Scientist: A loop phenylalanine stands out at this site on the S1 motif domain of Staphylococcus aureus small ribosomal subunit protein bS1.

The target is: GDVIDGKVARLTQFGAFIDIGGVDGLVHVSELSHEHVQTPEEVVSIGQDVKVKIKSIDRDTERISLSIK

The starting antibody Fv is: VH: QVQLQESGPGLVKPSQTLSLTCSFSGFSKLNTGHTYGWIRQPSGKGLEWLAHIDYVDSPTYNPSLKSRLTISKDTSKNQVSLKITSVTAADTAVYFCAHLDAFRVAFDYWGQGTLVTVSS VL: DIQMTQSTSSLSASVGDRVTITCRASQSVGDDLNWYQQKPGKAVKLLIYYASKLQSGVPSRFSGSGSGTDYTLTISSLQQEDFATYFCQQTDSPTLTFGQGTKLEIK

Backbone model:
Amino acid sequence: GDVIDGKVARLTQFGAFIDIGGVDGLVHVSELSHEHVQTPEEVVSIGQDVKVKIKSIDRDTERISLSIK
Amino acid sequence: QVQLQESGPGLVKPSQTLSLTCSFSGFSKLNTGHTYGWIRQPSGKGLEWLAHIDYVDSPTYNPSLKSRLTISKDTSKNQVSLKITSVTAADTAVYFCAHLDAFRVAFDYWGQGTLVTVSS
Amino acid sequence: DIQMTQSTSSLSASVGDRVTITCRASQSVGDDLNWYQQKPGKAVKLLIYYASKLQSGVPSRFSGSGSGTDYTLTISSLQQEDFATYFCQQTDSPTLTFGQGTKLEIK
Repeated sequence: GDVIDGKVARLTQFGAFIDIGGVDGLVHVSELSHEHVQTPEEVVSIGQDVKVKIKSIDRDTERISLSIK
Repeated sequence: QVQLQESGPGLVKPSQTLSLTCSFSGFSKLNTGHTYGWIRQPSGKGLEWLAHIDYVDSPTYNPSLKSRLTISKDTSKNQVSLKITSVTAADTAVYFCAHLDAFRVAFDYWGQGTLVTVSS
Repeated sequence: DIQMTQSTSSLSASVGDRVTITCRASQSVGDDLNWYQQKPGKAVKLLIYYASKLQSGVPSRFSGSGSGTDYTLTISSLQQEDFATYFCQQTDSPTLTFGQGTKLEIK
């Protein structure tokens, strides 16, 4: 739940992958801003430093969901 | 254990509205951000993406068909639905429901499909 | 829209053959390219995502390669269960598009 530092590693039409210390998490496009965003490029860029919050961790699939909001 | 099952009318008359429902089950509840979509395949032809809807109910439509399509989701019933208005013979196809995985950006699970024929 | 072209609609091969299926995009799609397998009476199956990454549970004889506009799916030693229709699909655009398919048949 804490805010942590990350770096935008990859952009897809569904969101941004953020490197958070050697592991990637996904910020879904709905989690990039409080306002509706059509593409991640509207608000973030590859290589950009961002602050993110961990929304959930699925240990079975090793998937991390993040939010910038 | 993941399942997607389409349900449709089988036969629809021209100019009517085609309504399709997909029941989904077995997806992880730890991540509520699931996206579901519809793809169709006319007989002997390729696959055409129609629409998908994400976990915050934000739809995305194929622009060539957008004026005739409505996608919706009822999370309490584990269902996603598609309506196509003003159907013609060109809408005859097998209709697939599929799960769109945001991490892979791919349709990783598909239903078996349901045939809809538009005929007088 | 990004047009995906599979120039070969049908391909005949024998068990044990190395098979290559090609896909060309009308503009660069980078790694945003998936491959699917379709058999009659069965659900469509994801094989490859991100151009070259193998989906869980898919045999290692399947591989994907390519970048830019030209992509291939390779089956290193064809098995009886691999006779099917194969589709490429791009996800670079919000408007998702598929190739028209390549049907792999028994020679």

Numbering each chain sequentially, how do they meet?

Colleague: That residue, target F14, lies against heavy-chain H52, L100, A102 and V105. Heavy-chain D101 forms a salt bridge with target R63, and light-chain D32 another with target R10. All structures and outcomes here are computed predictions, plausible but unconfirmed by measurement.

Scientist: What do heavy-chain N31L and D101H do?

Colleague: The variant ranks far lower than the start. Originally N31 grazes target S65 and D101 pairs with target R63; afterwards, no reliable pose emerges. Losing the negative charge is a likely cause, though the swaps aren't separated.

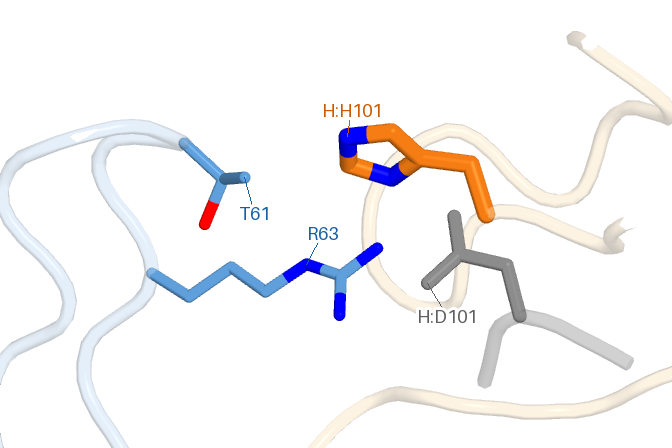
Heavy-chain D101H near target T61 and R63, with the old side chain gray, the new orange and target residues blue. Throughout, dashed lines are the polar contacts of just the one model drawn; a bond that most other predictions lack is treated as absent in the text.

Scientist: And heavy-chain Y55F with V56I?

Colleague: Predicted binding is essentially unchanged, so the start remains the current lead. Position 55 still meets target H28, and 56 target S30. Apparently these contacts tolerate a lost hydroxyl and an added methyl.

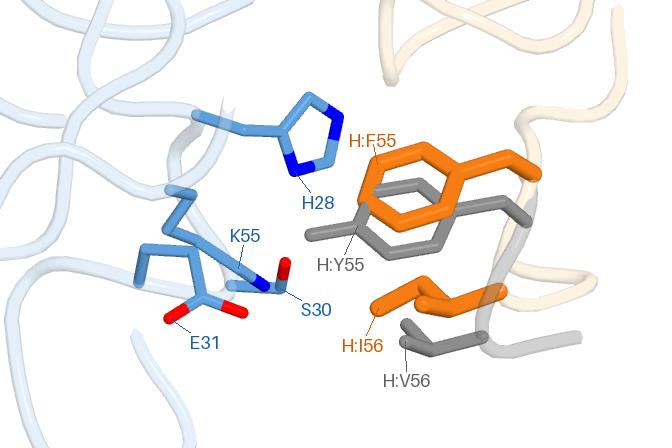
Heavy-chain Y55F and V56I near target H28, S30, E31 and K55.

Scientist: What about heavy-chain Y55H and A102M?

Colleague: This ranks higher and becomes the current lead. Methionine keeps alanine's contact with target F14 and also reaches target H28, perhaps filling spare room. H55 stays against H28, which gains a hydrogen bond from heavy-chain D54, while heavy-chain V56 leaves target S30.

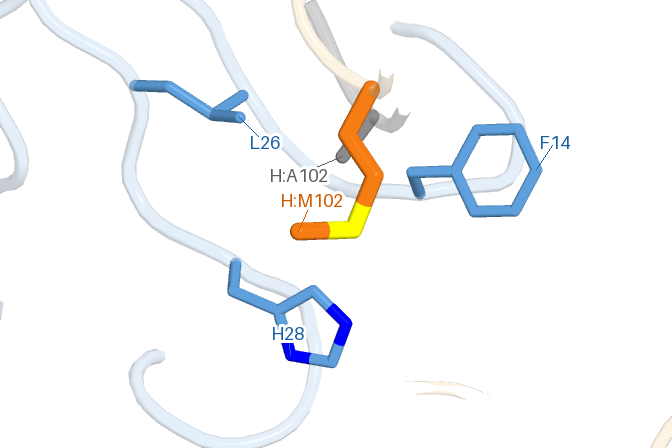
Heavy-chain A102M near target F14, L26 and H28.

Scientist: How about heavy-chain H55S with M102Y?

Colleague: Predicted binding is weaker. Tyrosine adds target L26 to methionine's contacts, but the short serine hardly reaches target H28, and heavy-chain D54 loses its hydrogen bond there. Those losses may outweigh the extra packing.

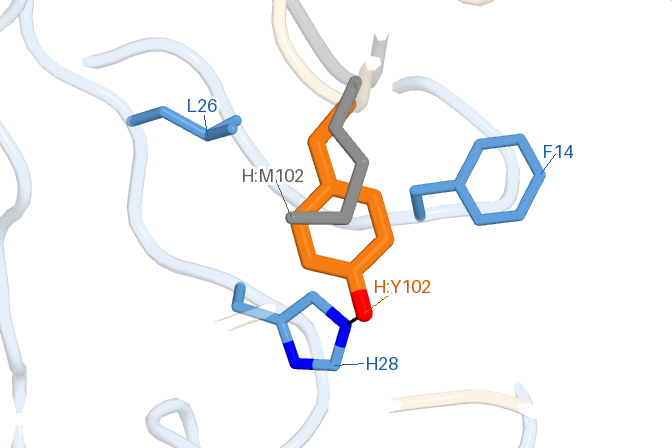
Heavy-chain M102Y beside target F14, L26 and H28.

Scientist: Heavy-chain G33F and H55F?

Colleague: They rank lower. Where glycine has no stable contact, F33 rests on target L26 and S65. F55 keeps the contact with target H28, and light-chain D31 gains a salt bridge to target R10. These contacts don't explain the decline.

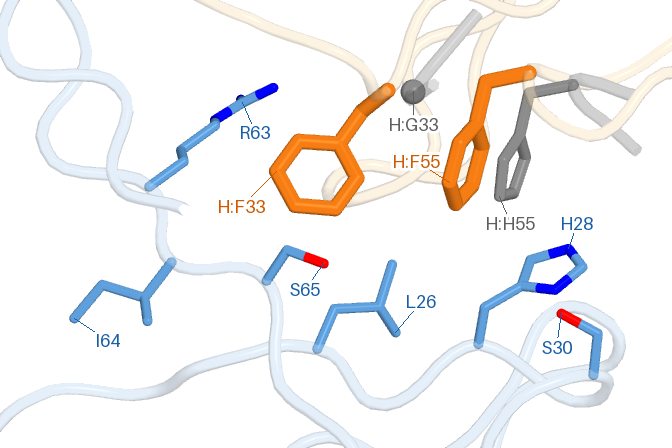
Heavy-chain G33F and H55F near target L26, H28 and S65.

Scientist: What happens with heavy-chain D54Y and L100F?

Colleague: Expected binding is weaker. Tyrosine replaces aspartate's hydrogen bond to target H28 with packing, while position 100 stays on target F14. Heavy-chain H55 trades its H28 packing for a hydrogen bond to target E31, and light-chain Y50 gains one to target R10. Rearranging around H28 may be the cost.

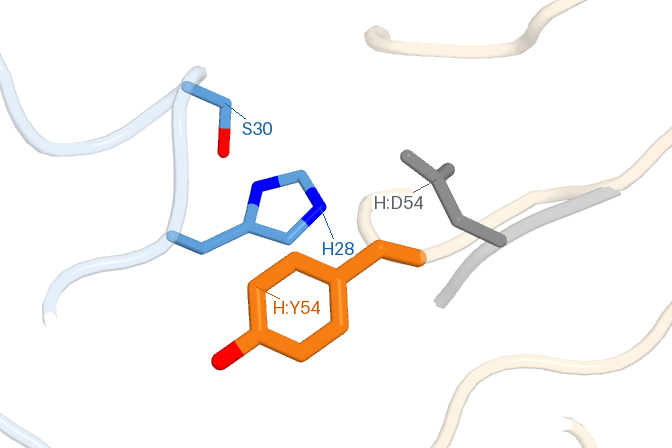
Heavy-chain D54Y near target H28 and S30.

Scientist: And heavy-chain L30V with M102L?

Colleague: Predicted binding is stronger, and both swaps join the current lead. V30 settles against target D58, whereas L30 has no lasting contact by this stage. L102 keeps target F14 but gives up target H28, and heavy-chain V56 regains target S30. Either of these more compact hydrophobic residues could supply a better fit.

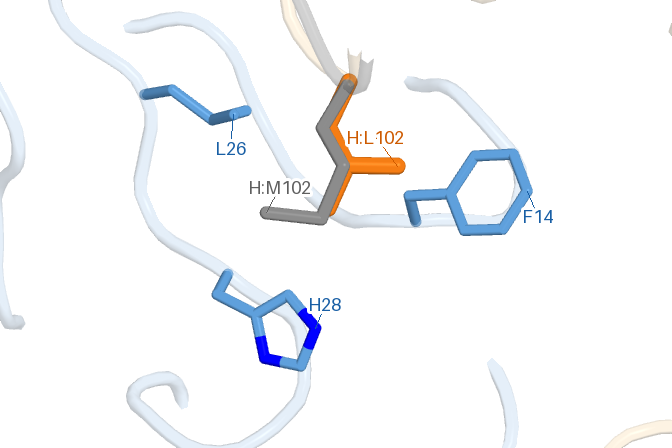
Heavy-chain M102L beside target F14, L26 and H28.

Scientist: Heavy-chain D101N with light-chain Y50H?

Colleague: That ranks far lower. D101's salt bridge to target R63 and Y50's packing on target R10 give way to an uncertain pose. Asparagine keeps aspartate's shape without its charge, again suggesting that the charge matters, though Y50H may contribute.

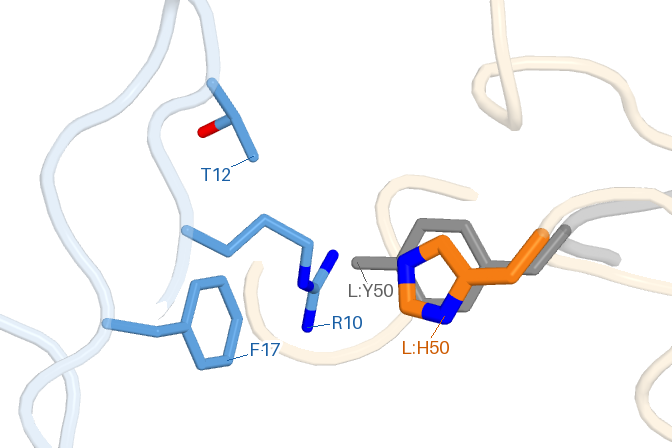
Light-chain Y50H near target R10, T12 and F17.

Scientist: How do heavy-chain V56Y and L100R fare?

Colleague: Predicted binding is much weaker. In the current lead, V56 touches target S30 and L100 target F14; the variant cannot be placed reliably. A charge in the hydrophobic cluster or a bulky ring at 56 could be responsible.

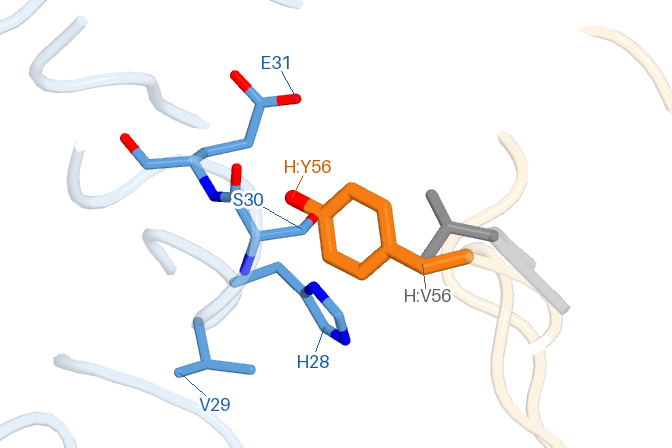
Heavy-chain V56Y, laid onto the earlier design's pose, near target H28, V29, S30 and E31.

Scientist: What about heavy-chain H52K and L102I?

Colleague: The pair ranks far lower. Both positions still meet target F14, and isoleucine adds target L26, so contacts alone don't explain it. Lysine's charge or isoleucine's branching near the backbone might fit poorly.

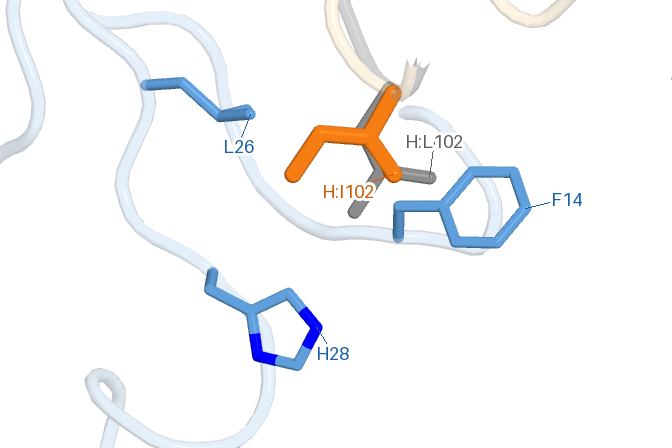
Heavy-chain L102I beside target F14, L26 and H28.

Scientist: Heavy-chain V30S and H55S?

Colleague: Binding is predicted to be weaker. Position 30 exchanges packing on target D58 for a backbone hydrogen bond to target S56, and position 55 now only brushes target H28. The serines probably cover too little surface.

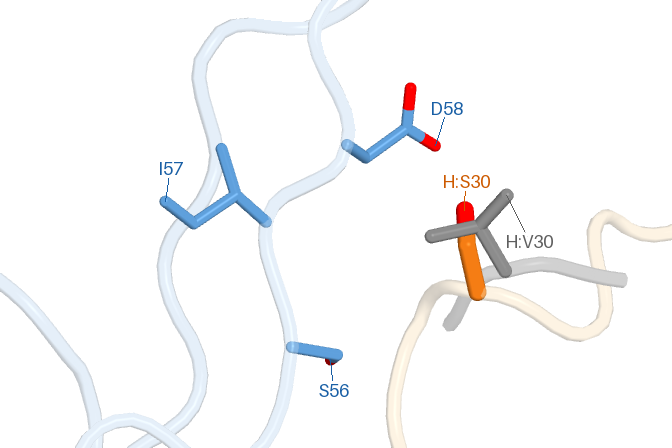
Heavy-chain V30S near target S56, I57 and D58.

Scientist: And heavy-chain F103W with R104K?

Colleague: The ranking is about level, and neither swap is kept. Tryptophan covers target F17, L26 and R63 as phenylalanine does, while lysine still puts a positive charge near R63. Heavy-chain V56 slips off target S30, but the chemistry is largely conserved.

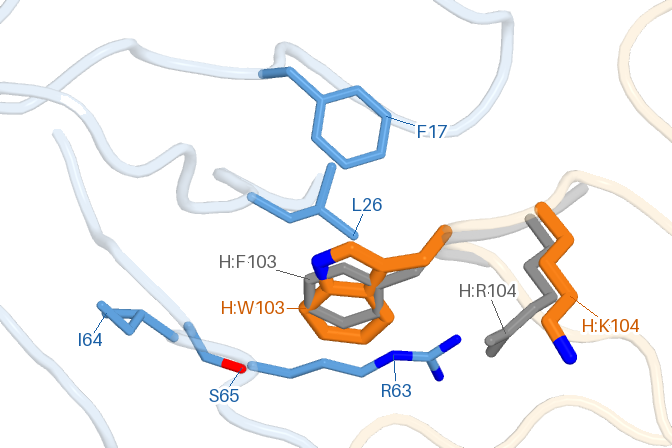
Heavy-chain F103W and R104K near target F17, L26 and R63.

Scientist: What do heavy-chain L102F and light-chain T91G do?

Colleague: They rank much lower. Beforehand, L102 lies on target F14 and T91 makes a backbone hydrogen bond to target Q13; afterwards, there is no dependable pose. Phenylalanine may crowd the site, or glycine may loosen its loop.

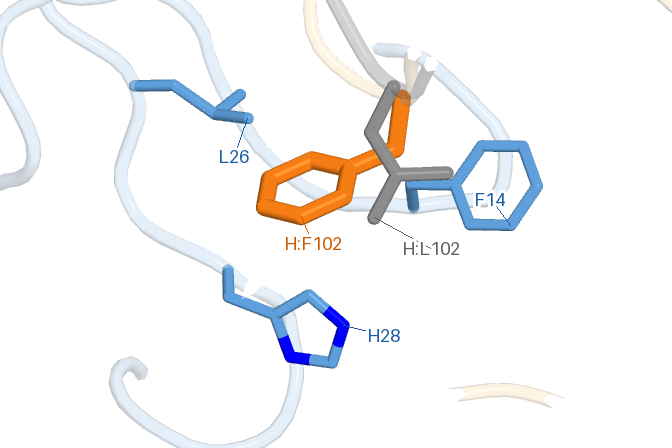
Heavy-chain L102F beside target F14, L26 and H28.

Scientist: Heavy-chain V105I with light-chain P94W?

Colleague: Modelled binding is weaker. Isoleucine retains valine's contacts with target T12 and F14, and tryptophan presses on target Q13, which proline only skims. The contacts offer no clear reason for the drop.

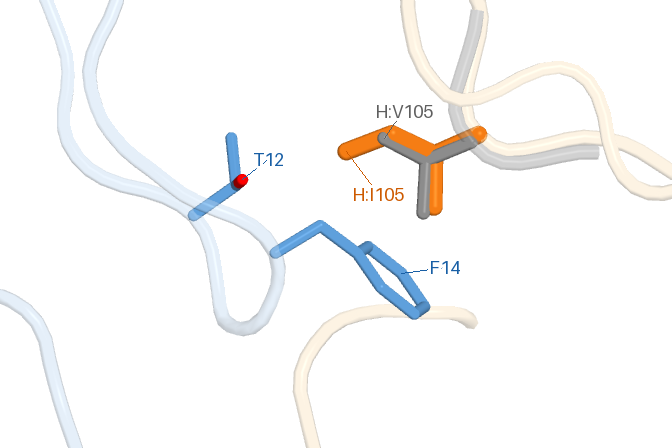
Heavy-chain V105I near target T12 and F14.

Scientist: How about heavy-chain G33L and V105P?

Colleague: This variant ranks higher and takes over as the current lead. Unlike glycine, L33 lightly touches target L26, H28 and S65. Proline keeps target F14 but drops target T12. Heavy-chain N31 gains packing on target D58, and heavy-chain R104 a backbone hydrogen bond to target R10, while heavy-chain V56 and F103 lose target S30 and F17, respectively. Both swaps restrict the backbone, which may steady the loops.

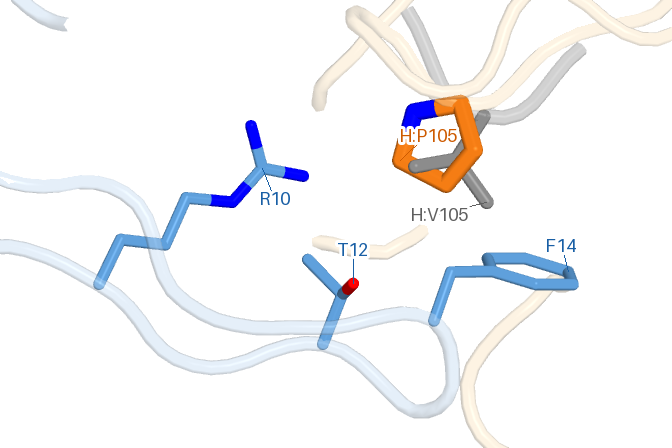
Heavy-chain V105P near target R10, T12 and F14.

Scientist: And heavy-chain F103L with light-chain P94H?

Colleague: Predicted binding is far weaker. Position 103 keeps target L26 and R63, trades target I64 for F17, and adds a backbone hydrogen bond to target R10. H94 turns a glancing contact with target Q13 into a hydrogen bond. Heavy-chain L102 reaches target L26, and heavy-chain D108 forms a salt bridge with target R63. These gains leave the result unexplained, though the lost aromatic ring may matter.

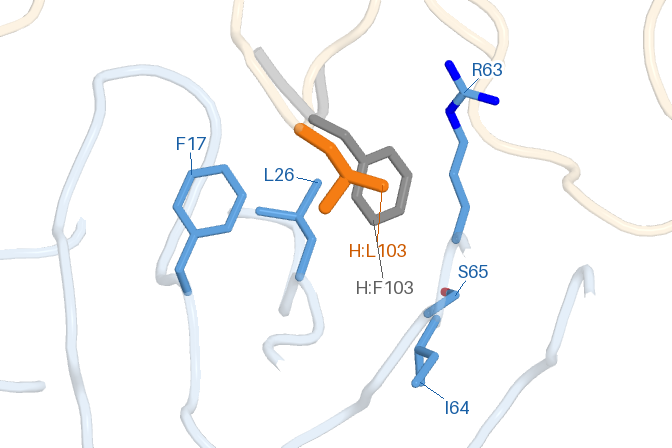
Heavy-chain F103L near target F17, L26, R63 and I64.

Scientist: Heavy-chain D54S and L102F?

Colleague: Together they rank far lower. Serine loses aspartate's now faint contact with target H28, while phenylalanine keeps target F14 and extends to H28. Every variant with a ring at 102 ranks lower, suggesting a poor fit, but each carries another swap.

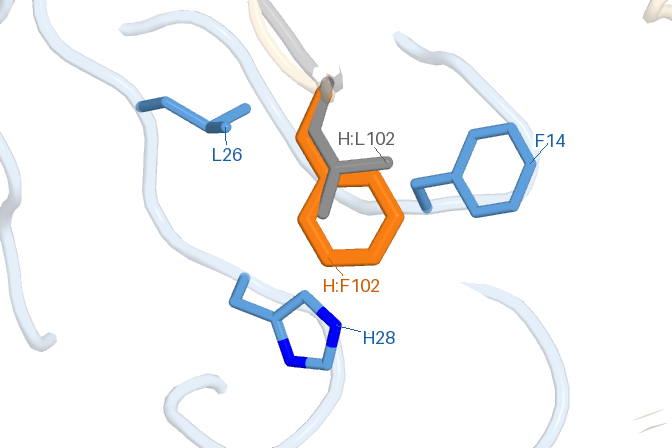
Heavy-chain L102F near target F14, L26 and H28.

Scientist: What about heavy-chain V30M and L102V?

Colleague: Expected binding is weaker. Methionine stays on target D58 and adds a backbone hydrogen bond to target S56; valine stays on target F14 and adds target L26. Contacts don't account for this, though valine shares isoleucine's possibly awkward branching.

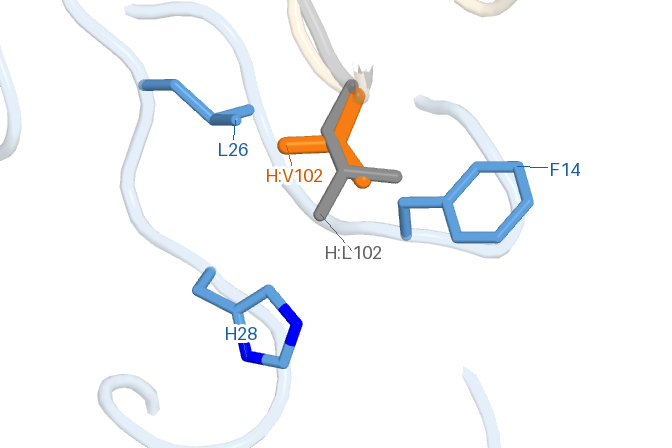
Heavy-chain L102V beside target F14, L26 and H28.

Scientist: Which design ranks highest overall?

Colleague: The one with heavy-chain L30V, G33L, Y55H, A102L and V105P. It ranks far higher than the start and has a confidently predicted interface.

Its sequence is: VH: QVQLQESGPGLVKPSQTLSLTCSFSGFSKVNTLHTYGWIRQPSGKGLEWLAHIDHVDSPTYNPSLKSRLTISKDTSKNQVSLKITSVTAADTAVYFCAHLDLFRPAFDYWGQGTLVTVSS VL: DIQMTQSTSSLSASVGDRVTITCRASQSVGDDLNWYQQKPGKAVKLLIYYASKLQSGVPSRFSGSGSGTDYTLTISSLQQEDFATYFCQQTDSPTLTFGQGTKLEIK

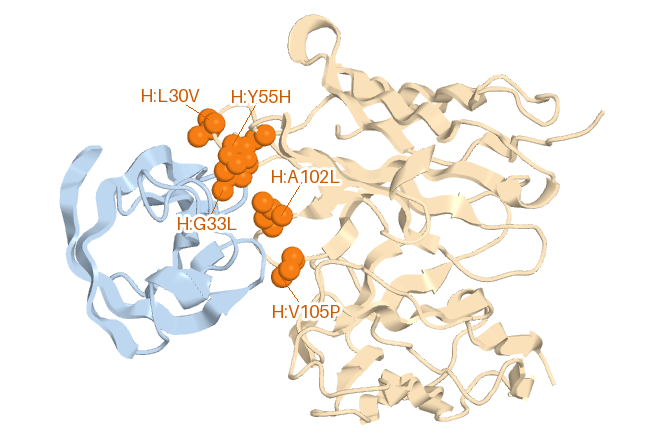
The whole final complex, with the target pale blue, the binder pale orange and side chains that differ from the start as orange spheres.

Scientist: So what does this target want from a binder?

Colleague: The predictions favor compact hydrophobic residues around target F14: leucines at heavy-chain 100 and 102, and proline at 105. They favor aspartate at heavy-chain 101 for target R63, and phenylalanine or tryptophan at heavy-chain 103 over target L26 and R63. Heavy-chain V30 suits target D58, and heavy-chain H55 suits target H28. Light-chain D32 and Y50 hold target R10 through charge and packing, while light-chain T91 and S93 make backbone hydrogen bonds to target Q13.

Because the swaps come in pairs, each preference is an inference. Still, the predictions argue against neutralizing heavy-chain 101, placing positive charges beside target F14, shrinking heavy-chain 55 to serine, or putting aromatic or beta-branched residues at heavy-chain 102, even when they add contacts.